The binder covers a patch of strands and neighbouring loops on a bacterial sulfatase-modifying factor enzyme-like domain-containing protein. The surface mixes aromatic and aliphatic side chains with charged residues and exposed backbone.

Target sequence: MVANSPRHHRPSHNSSTAPTDCNLTPGGFAPIPSGWIVIGSANGQADEQPLHHVWIDAFEMAVFPVTHEAYGAFLVATGHPHPRGWGAPALSHPEQPVVGVSWHDAVAYCNWRSANGRPAQLPTEAQWERAARGRRHGRRYPWGDTIPDWVPNGGRGPLDGPWPVTLGEPNDFGLFGIAANIHEWCTNWHAVDFYERSPALNPSGPVSGVRRASRGGAWRHAITVSPVASRSKLDPTYRYTDFGFRLARSTPRSP

Starting binder, a 64-residue minibinder: MDIELLNLTAKERTKKAFGQLYQKLVLSKDPKAQEFKKLIDNEKDKDKKNEIYIKYYDYLEIDR

Co-folded model of the target and the binder:
């Protein structure tokens, strides 16, 4: 009999200190405050330039990517078609993020969750970058300018695939795996030149496009190629086994 | 919210925001701000200068 359960709780959850990031919102969402942020990279790829300031309204970001277990409940409830690689041992631990989902699959999940609770959606790229940077403008990675020791080389965690969503330490908004684990679908279209023409308030990408945006890099890549400012994109119909997603939702407003 | 930034282009917003940061550097008595100012004044590469501005921006946020 295995006395040491692999379902270990996060080390800081038993803290009684009220303001610690370990005691973030119940139900798996963290509040992300409104504010001006600097988007992009001065020395990155062409689509990361220019550096520019945008205002992002307050919102909530899911602490974890949508898990294999949570997506499984959606499949049972709706009969939605299975992700690519569903059932493969390396991709199917309940605590792994779901992968092999298209952008359309991710949106369908968001619609199902919205019908059964508060409205939820994929984040915009700007919301994602805001959340990943945390309380700093200049962080290279969600945890700072250096790669934490717990990040596996090449991103391959103990399951030879996506990491369990609880692996490692959260960023300073309390978000786990917001880099390196999976490419995360965002709601907006990608355009190489969007930053040059970005509006100042809550940018949501161009009105049309060919590929949907994604962020964060994935378990198959060295984290050094996936700093917070890095942008990616993919045909929204593709089901790659290193693409998944997490939810965002609006903060309720007082009348 | 700095309403003046809402109507500027992306490049104009960045120039104005970093100009405001530089003014804070000039007026600051903080020894750390003096270090940032020296780095900015001596840096000729625009991209490296922008990274120094961002580090100062983050330094100011820590004090809040």
């Amino acid at each position: 009999m295995v006395a040491n359960s692999p379902r270990h709780h996060r080390p800081s959850h038993n803290s009684s200190t009220a303001p610690t990031d370990c005691n973030l919102t119940p139900g798996g969402f963290a509040p992300i405050p409104s504010g001006w942020i600097v988007i992009g990279s001065a020395n990155g790829q062409a689509d990361e330039q220019p550096l520019h300031h945008v205002w992002i309204d307050a919102f909530e970001m899911a602490v974890f990517p949508v898990t294999h277990e949570a997506y499984g409940a959606f499949l049972v409830a709706t009969g939605h078609p299975h992700p690519r690689g569903w059932g493969a041992p390396a991709l199917s631990h309940p605590e792994q993020p779901v992968v092999g989902v298209s952008w359309h699959d991710a949106v369908a999940y968001c619609n199902w969750r919205s019908a059964n609770g508060r409205p939820a959606q994929l984040p915009t790229e700007a919301q994602w970058e805001r959340a990943a940077r945390g309380r700093r403008h200049g962080r290279r990675y969600p945890w700072g300018d250096t790669i934490p020791d717990w990040v596996p080389n090449g991103g391959r965690g103990p399951l030879d695939g996506p990491w369990p969503v609880t692996l490692g330490e959260p960023n300073d908004f309390g978000l786990f795996g917001i880099a390196a684990n999976i490419h995360e679908w965002c709601t907006n279209w990608h355009a190489v030149d969007f930053y040059e023409r970005s509006p100042a308030l809550n940018p949501s990408g161009p009105v049309s496009g060919v590929r949907r945006a994604s962020r964060g890099g994935a378990w198959r890549h060295a984290i050094t190629v996936s700093p917070v400012a890095s942008r990616s994109k993919l045909d929204p119909t593709y089901r790659y086994t290193d693409f998944g997603f997490r939810l965002a939702r609006s903060t309720p407003r007082s009348p | 919210m700095d309403i003046e930034l809402l109507n500027l282009t992306a490049k104009e917003r960045t120039k104005k925001a970093f100009g405001q940061l530089y003014q804070k550097l000039v007026l600051s008595k903080d020894p750390k701000a003096q270090e940032f100012k020296k780095l900015i004044d001596n840096e000729k590469d625009k991209d490296k200068k922008n990274e120094i501005y961002i580090k100062y921006y983050d330094y100011l946020e820590i004090d809040r």

All structures and binding effects described here are computed, with no measurement behind them.

At the start, the binder's N-terminal loop lies over target W36 and W55. Helix 1 runs along target L51, H52 and H53, while helix 3 stretches from target A42 to the loop carrying R136, H137 and G138. Mutations are always in the binder. Each mutant is compared with the parent, meaning the best design so far.

The first mutant, R13G in helix 1, ranks far worse. The parent's arginine hydrogen-bonds to the backbone of target H53 and S198 and rests against A200, bridging a strand and a loop. Glycine has no side chain to do this and also tends to loosen helices. Either effect could explain why the mutant cannot be placed reliably on the target.

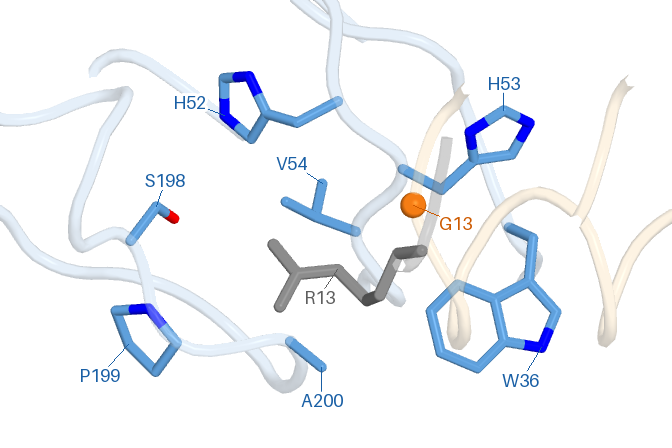
R13G overlaid on the parent's pose near target H53, S198 and A200, with the old side chain gray, the new one orange and target residues blue. Here and below, any dashes link polar atoms that lie close in one sampled model; the discussion ignores those that don't recur across predictions.

With A10E and D58R together, computed binding goes down sharply, and the binding mode becomes uncertain. In the parent, A10 in helix 1 touches target H52. D58 in helix 3 sits against target R136 and H137 and hydrogen-bonds to the backbone of H137 and G138. A carboxylate suits backbone NH groups and a neighbouring arginine, so reversing its charge is a plausible cause, though A10E may contribute.

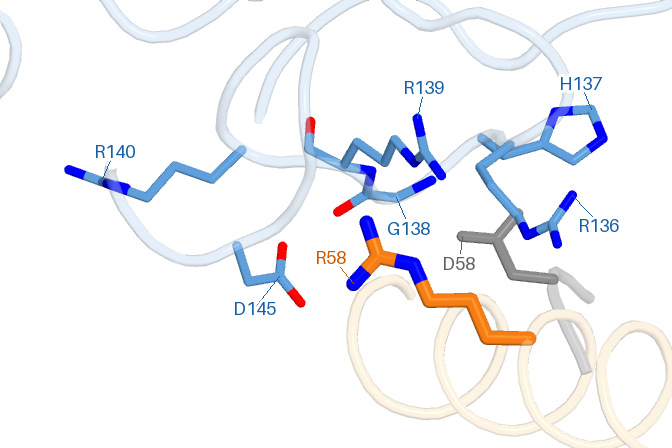
D58R overlaid on the parent's pose, beside target R136, H137, G138 and R139.

The mutant carrying A17L and D58L is also predicted to bind far more weakly, again without a dependable pose. The parent's A17 meets target H53 from helix 1. Leucine at 58 is close to aspartate in size, but its side chain cannot hydrogen-bond to the target loop. That makes D58L suspect, although the pair cannot tell us how leucine alone would fare at 17.

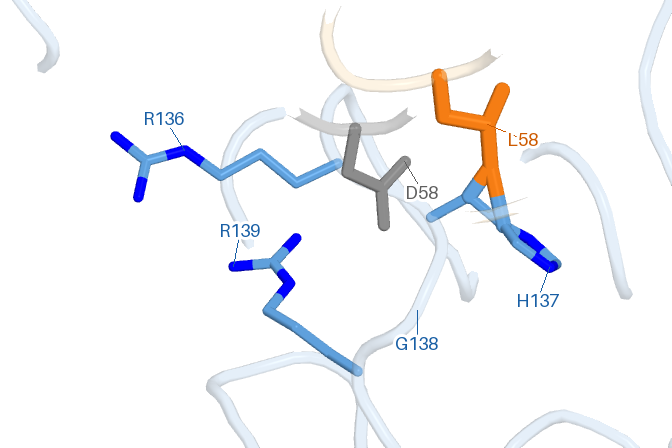
D58L with target R136, H137, G138 and R139.

Combining A10F with I54T is expected to hurt a great deal. Phenylalanine puts a large ring where alanine meets target H52, and threonine shrinks and polarizes the helix 3 side chain that covers target L51 and H137. Crowding at one site or lost hydrophobic contact at the other could be responsible, but no trustworthy complex emerges to distinguish them.

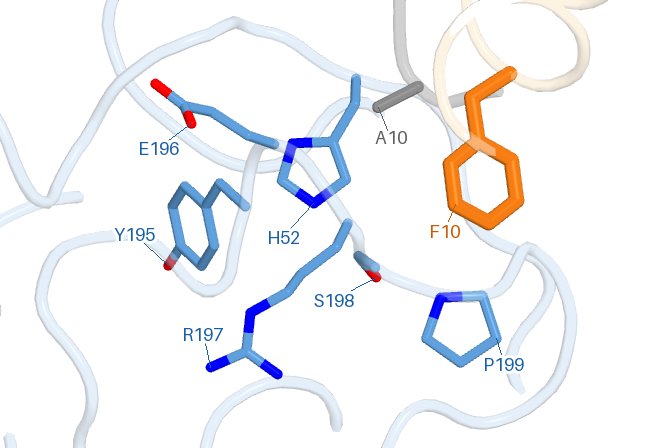
A10F overlaid on the parent's pose, near target H52 and the stretch from Y195 to P199.

I62L, near the end of helix 3, ranks about the same as the parent and is not kept. Isoleucine only grazes target R136, whereas leucine settles against it. Both can offer a similar nonpolar surface to the arginine's aliphatic stem, and the closer contact brings no clear gain.

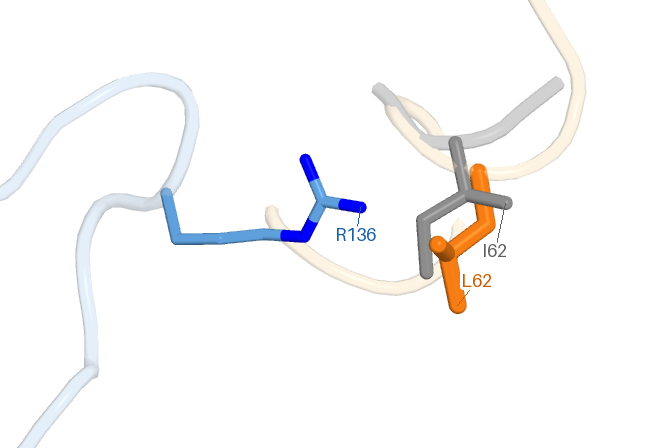
I62L beside target R136.

A17S with I62Y is inferior by the score, and its position on the target is unresolved. Serine puts a hydroxyl where alanine touches target H53 and is less favorable in a helix. Tyrosine adds a bulky ring at the edge of the interface by target R136. Either could be the problem.

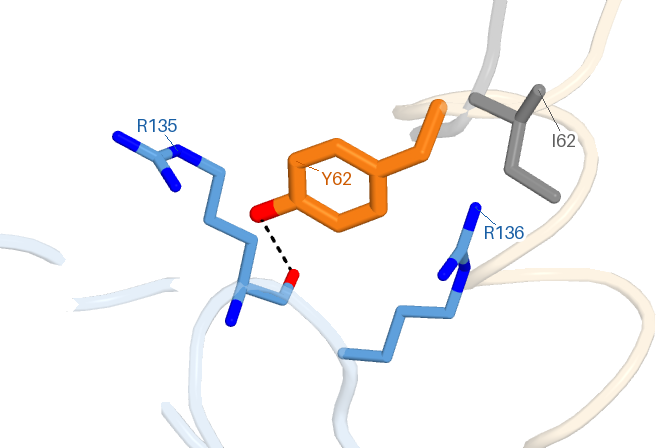
I62Y with target R135 and R136.

Next come D47N and Y57R, both in helix 3, and this mutant ranks better. N47 keeps the aspartate's contact with target A42 and adds a hydrogen bond to its backbone, as an amide that can donate hydrogen bonds is equipped to do. Y57 lies against target V38 and H137. R57 gives up V38, stays against H137, and hydrogen-bonds to both H137 and the backbone of target W36. The added polar contacts probably explain the gain, though credit cannot be divided. Both mutations pass into the new parent.

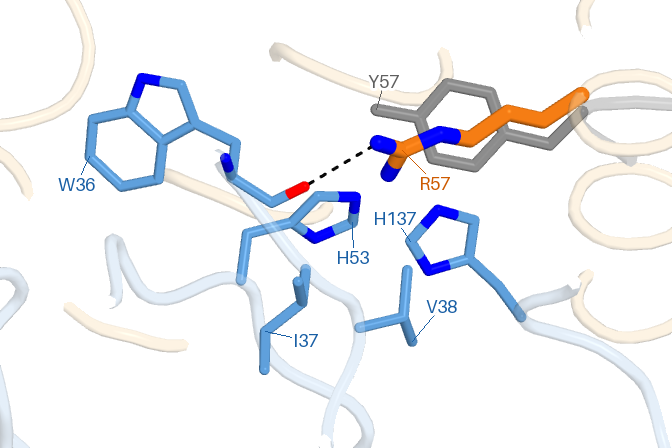
Y57R among target W36, V38, H53 and H137.

Computed binding goes down for E51Y with K55H, also in helix 3. Y51 preserves the glutamate's contacts with target A42 and N43 and even adds a hydrogen bond to the A42 backbone. However, K55 forms a salt bridge with target D145 and a hydrogen bond to the G138 backbone, while the shorter, mostly neutral histidine merely touches G138. Binder T14 also loses a hydrogen bond to target H53. My reading is that these losses outweigh whatever the tyrosine offers.

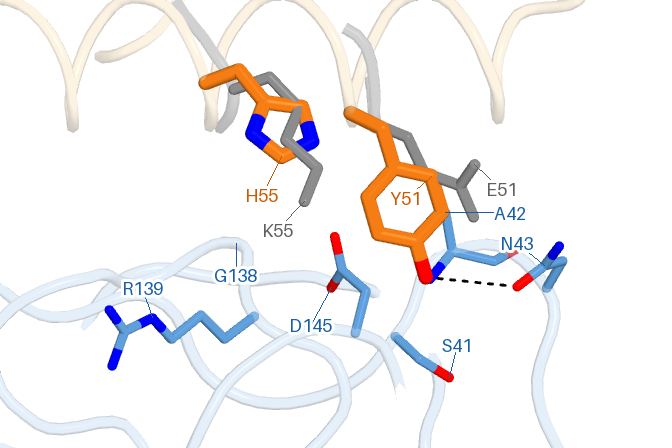
E51Y and K55H with target A42, N43, G138 and D145.

The D2E and I54M mutant is predicted to bind more weakly. In the N-terminal loop, position 2 trades a packing contact with target W36 for a backbone hydrogen bond to it. M54 retains the isoleucine's contacts with target V38, L51 and H137 and reaches G138, while binder R13 gains contact with target H53. These changes do not explain the drop, though methionine's greater flexibility could carry a cost.

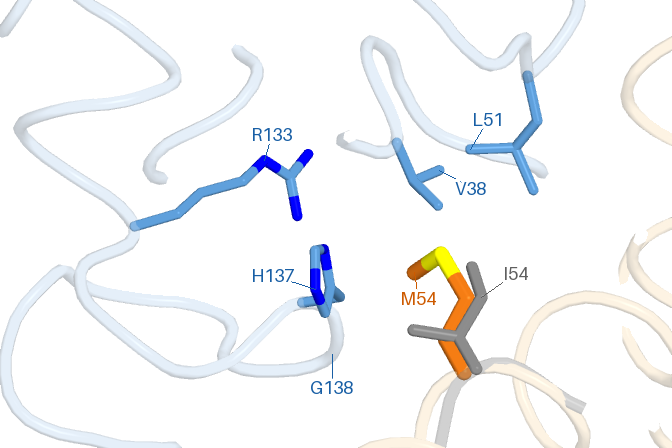
I54M among target V38, L51, H137 and G138.

A17I on its own is superior by the score and joins the parent. Position 17 still meets target H53, and isoleucine presumably covers more of the ring than alanine can. The gain comes even though binder D2 leaves target W36 and binder T14 loses its hydrogen bond to the target L51 backbone. Since a larger side chain fits here, D58L looks the likelier culprit in the earlier A17L mutant, though leucine and isoleucine differ in shape.

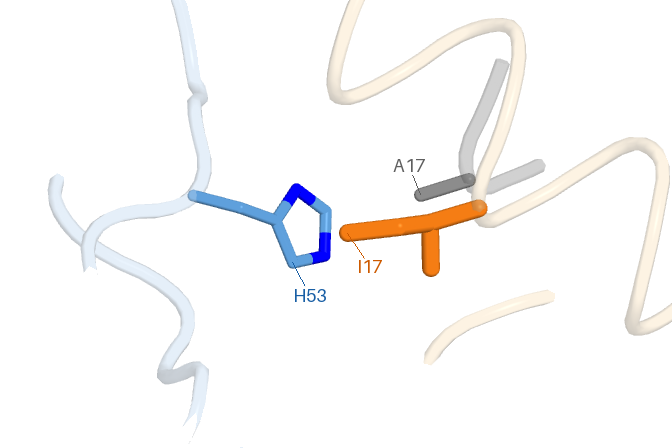
A17I against target H53.

L5F paired with E61D ranks worse. Phenylalanine lies on target W36 as leucine does, and position 61 in helix 3 only brushes target H137 with either acid. Elsewhere, binder L6 picks up target L201 and binder I62 loses target R135. This small reshuffle gives no clear reason for the result.

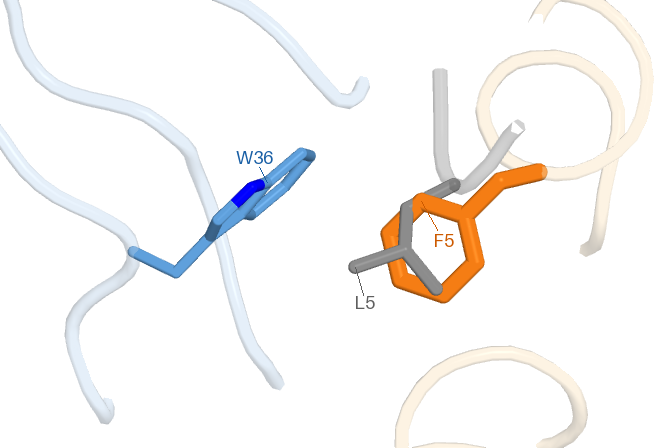
L5F next to target W36.

For A10P with N50T, computed binding goes up, and both mutations are carried forward. Where A10 touches only target H52, P10 also reaches E196, R197 and S198. Proline is often tolerated near the start of a helix, and its compact ring may fit where glutamate or phenylalanine might not. In helix 3, N50 has no lasting target contact in this parent, while T50 nestles against target A42 and L51, nonpolar partners suited to its methyl group. Binder K11 also gains contact with target P50. Either mutation, or both, could be behind the improvement.

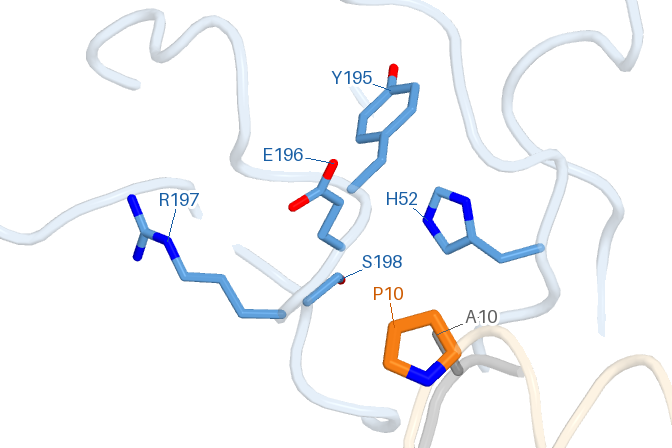
A10P with target H52, E196, R197 and S198.

D58E with E61D is expected to hurt badly, although both mutations preserve charge. E58 stays against target R136 and forms a salt bridge with R139, but loses the contact with H137 and the hydrogen bonds to the H137 and G138 backbone. D61 drifts out of contact, binder I62 loses target R135, and binder R57 gains a hydrogen bond to target H53. The likely explanation is that glutamate is too long to engage the loop as aspartate does. E61D appears in another losing mutant too, so it may share the blame.

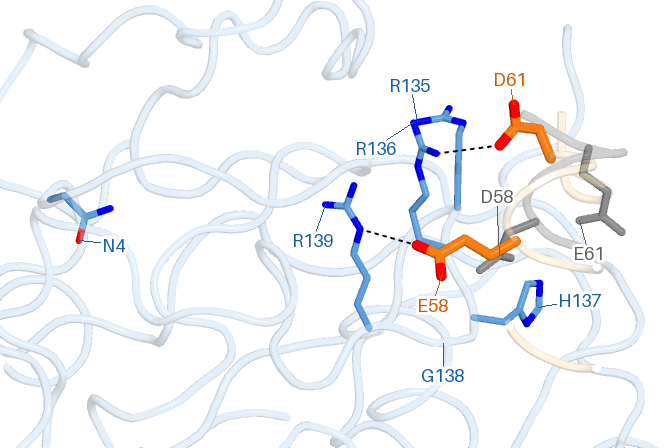
D58E and E61D near target R135, R136, H137, G138 and R139.

K11W in helix 1 is predicted to bind more weakly. Lysine lies against target P50, but tryptophan finds no stable partner. The interface also shifts. Binder T14, F18 and N47 gain contacts with the target's H53 backbone, V38 and Q49, respectively. Meanwhile N47 loses target N43, T50 loses target A42, and R57 loses its hydrogen bond to the target W36 backbone. The rigid ring seems to fit less well than a flexible lysine.

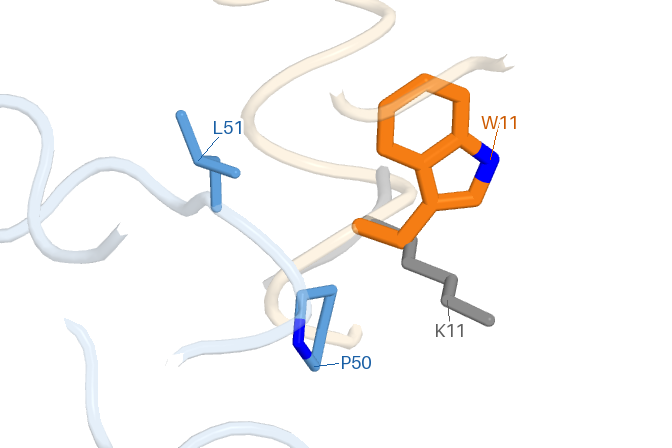
K11W near target P50 and L51.

D63L, at the end of helix 3, is inferior by the score. Aspartate forms a salt bridge with target R136, whereas leucine makes no sustained contact with the target. Binder R57 gains a hydrogen bond to target H53, but that apparently does not make up for the lost charge pair.

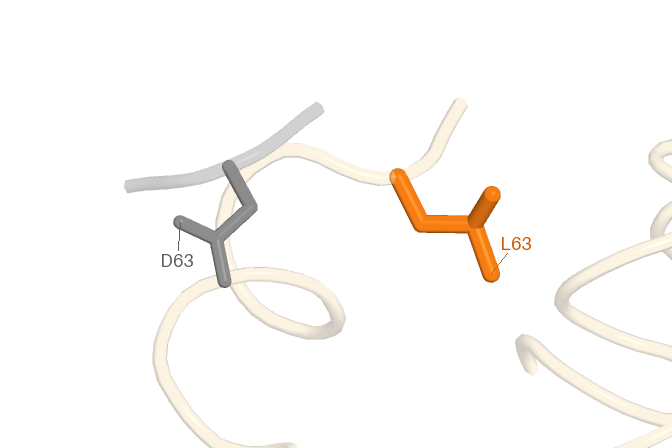
D63L with the parent overlaid on the mutant's pose, and no target residue near enough to be drawn.

L5I leaves computed binding essentially unchanged, so the parent stays. Both side chains rest on target W36, which suggests that this contact tolerates either branching pattern.

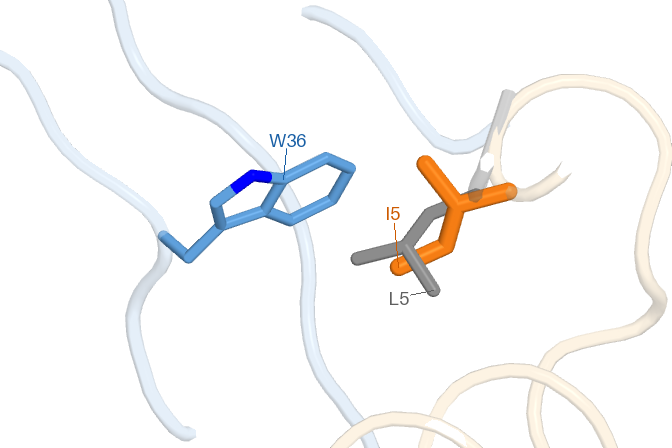
L5I beside target W36.

The best design overall carries A10P, A17I, D47N, N50T and Y57R. It ranks far better than the starting binder, and its interface is predicted with confidence.

Final sequence: MDIELLNLTPKERTKKIFGQLYQKLVLSKDPKAQEFKKLIDNEKDKNKKTEIYIKYRDYLEIDR

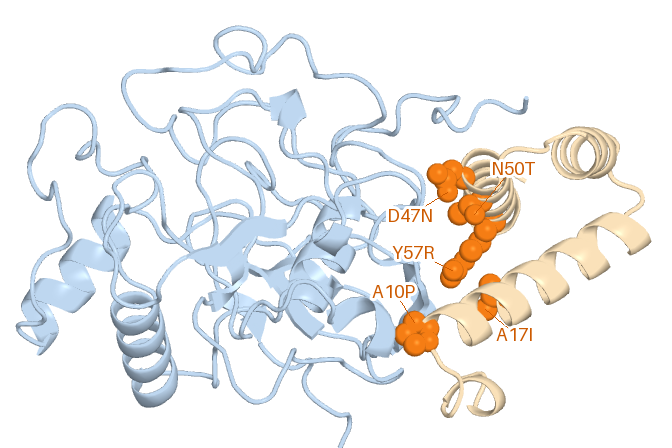
The final complex, with the target pale blue, the binder pale orange and the side chains that differ from the start as orange spheres.

Against this target, the predictions favor polar side chains that reach exposed backbone. Arginine at binder position 13 links target H53 and S198, and aspartate at 58 engages the H137 and G138 backbone. Arginine at 57, reaching target W36 and H137, and asparagine at 47, by target A42, are favored as a pair. The predictions also support keeping binder D63 opposite target R136 and, less directly, binder K55 opposite target D145.

Around these anchors, the favored packing is mostly compact: isoleucine at 17 on target H53, proline at 10 by target H52 together with threonine at 50 by target A42 and L51, and the original isoleucine at 54 by target H137. Leucine and isoleucine do about equally well at 5, on target W36, and at 62, by target R136.

The clearest things to avoid are glycine at 13, tryptophan at 11 and leucine at 63. Replacing D58 also looks risky, even with glutamate, since every mutant that does so ranks far worse, although each carries a second mutation. New aromatic rings appear only in mutants that rank worse, mostly alongside another change, so these predictions give no encouragement to adding them.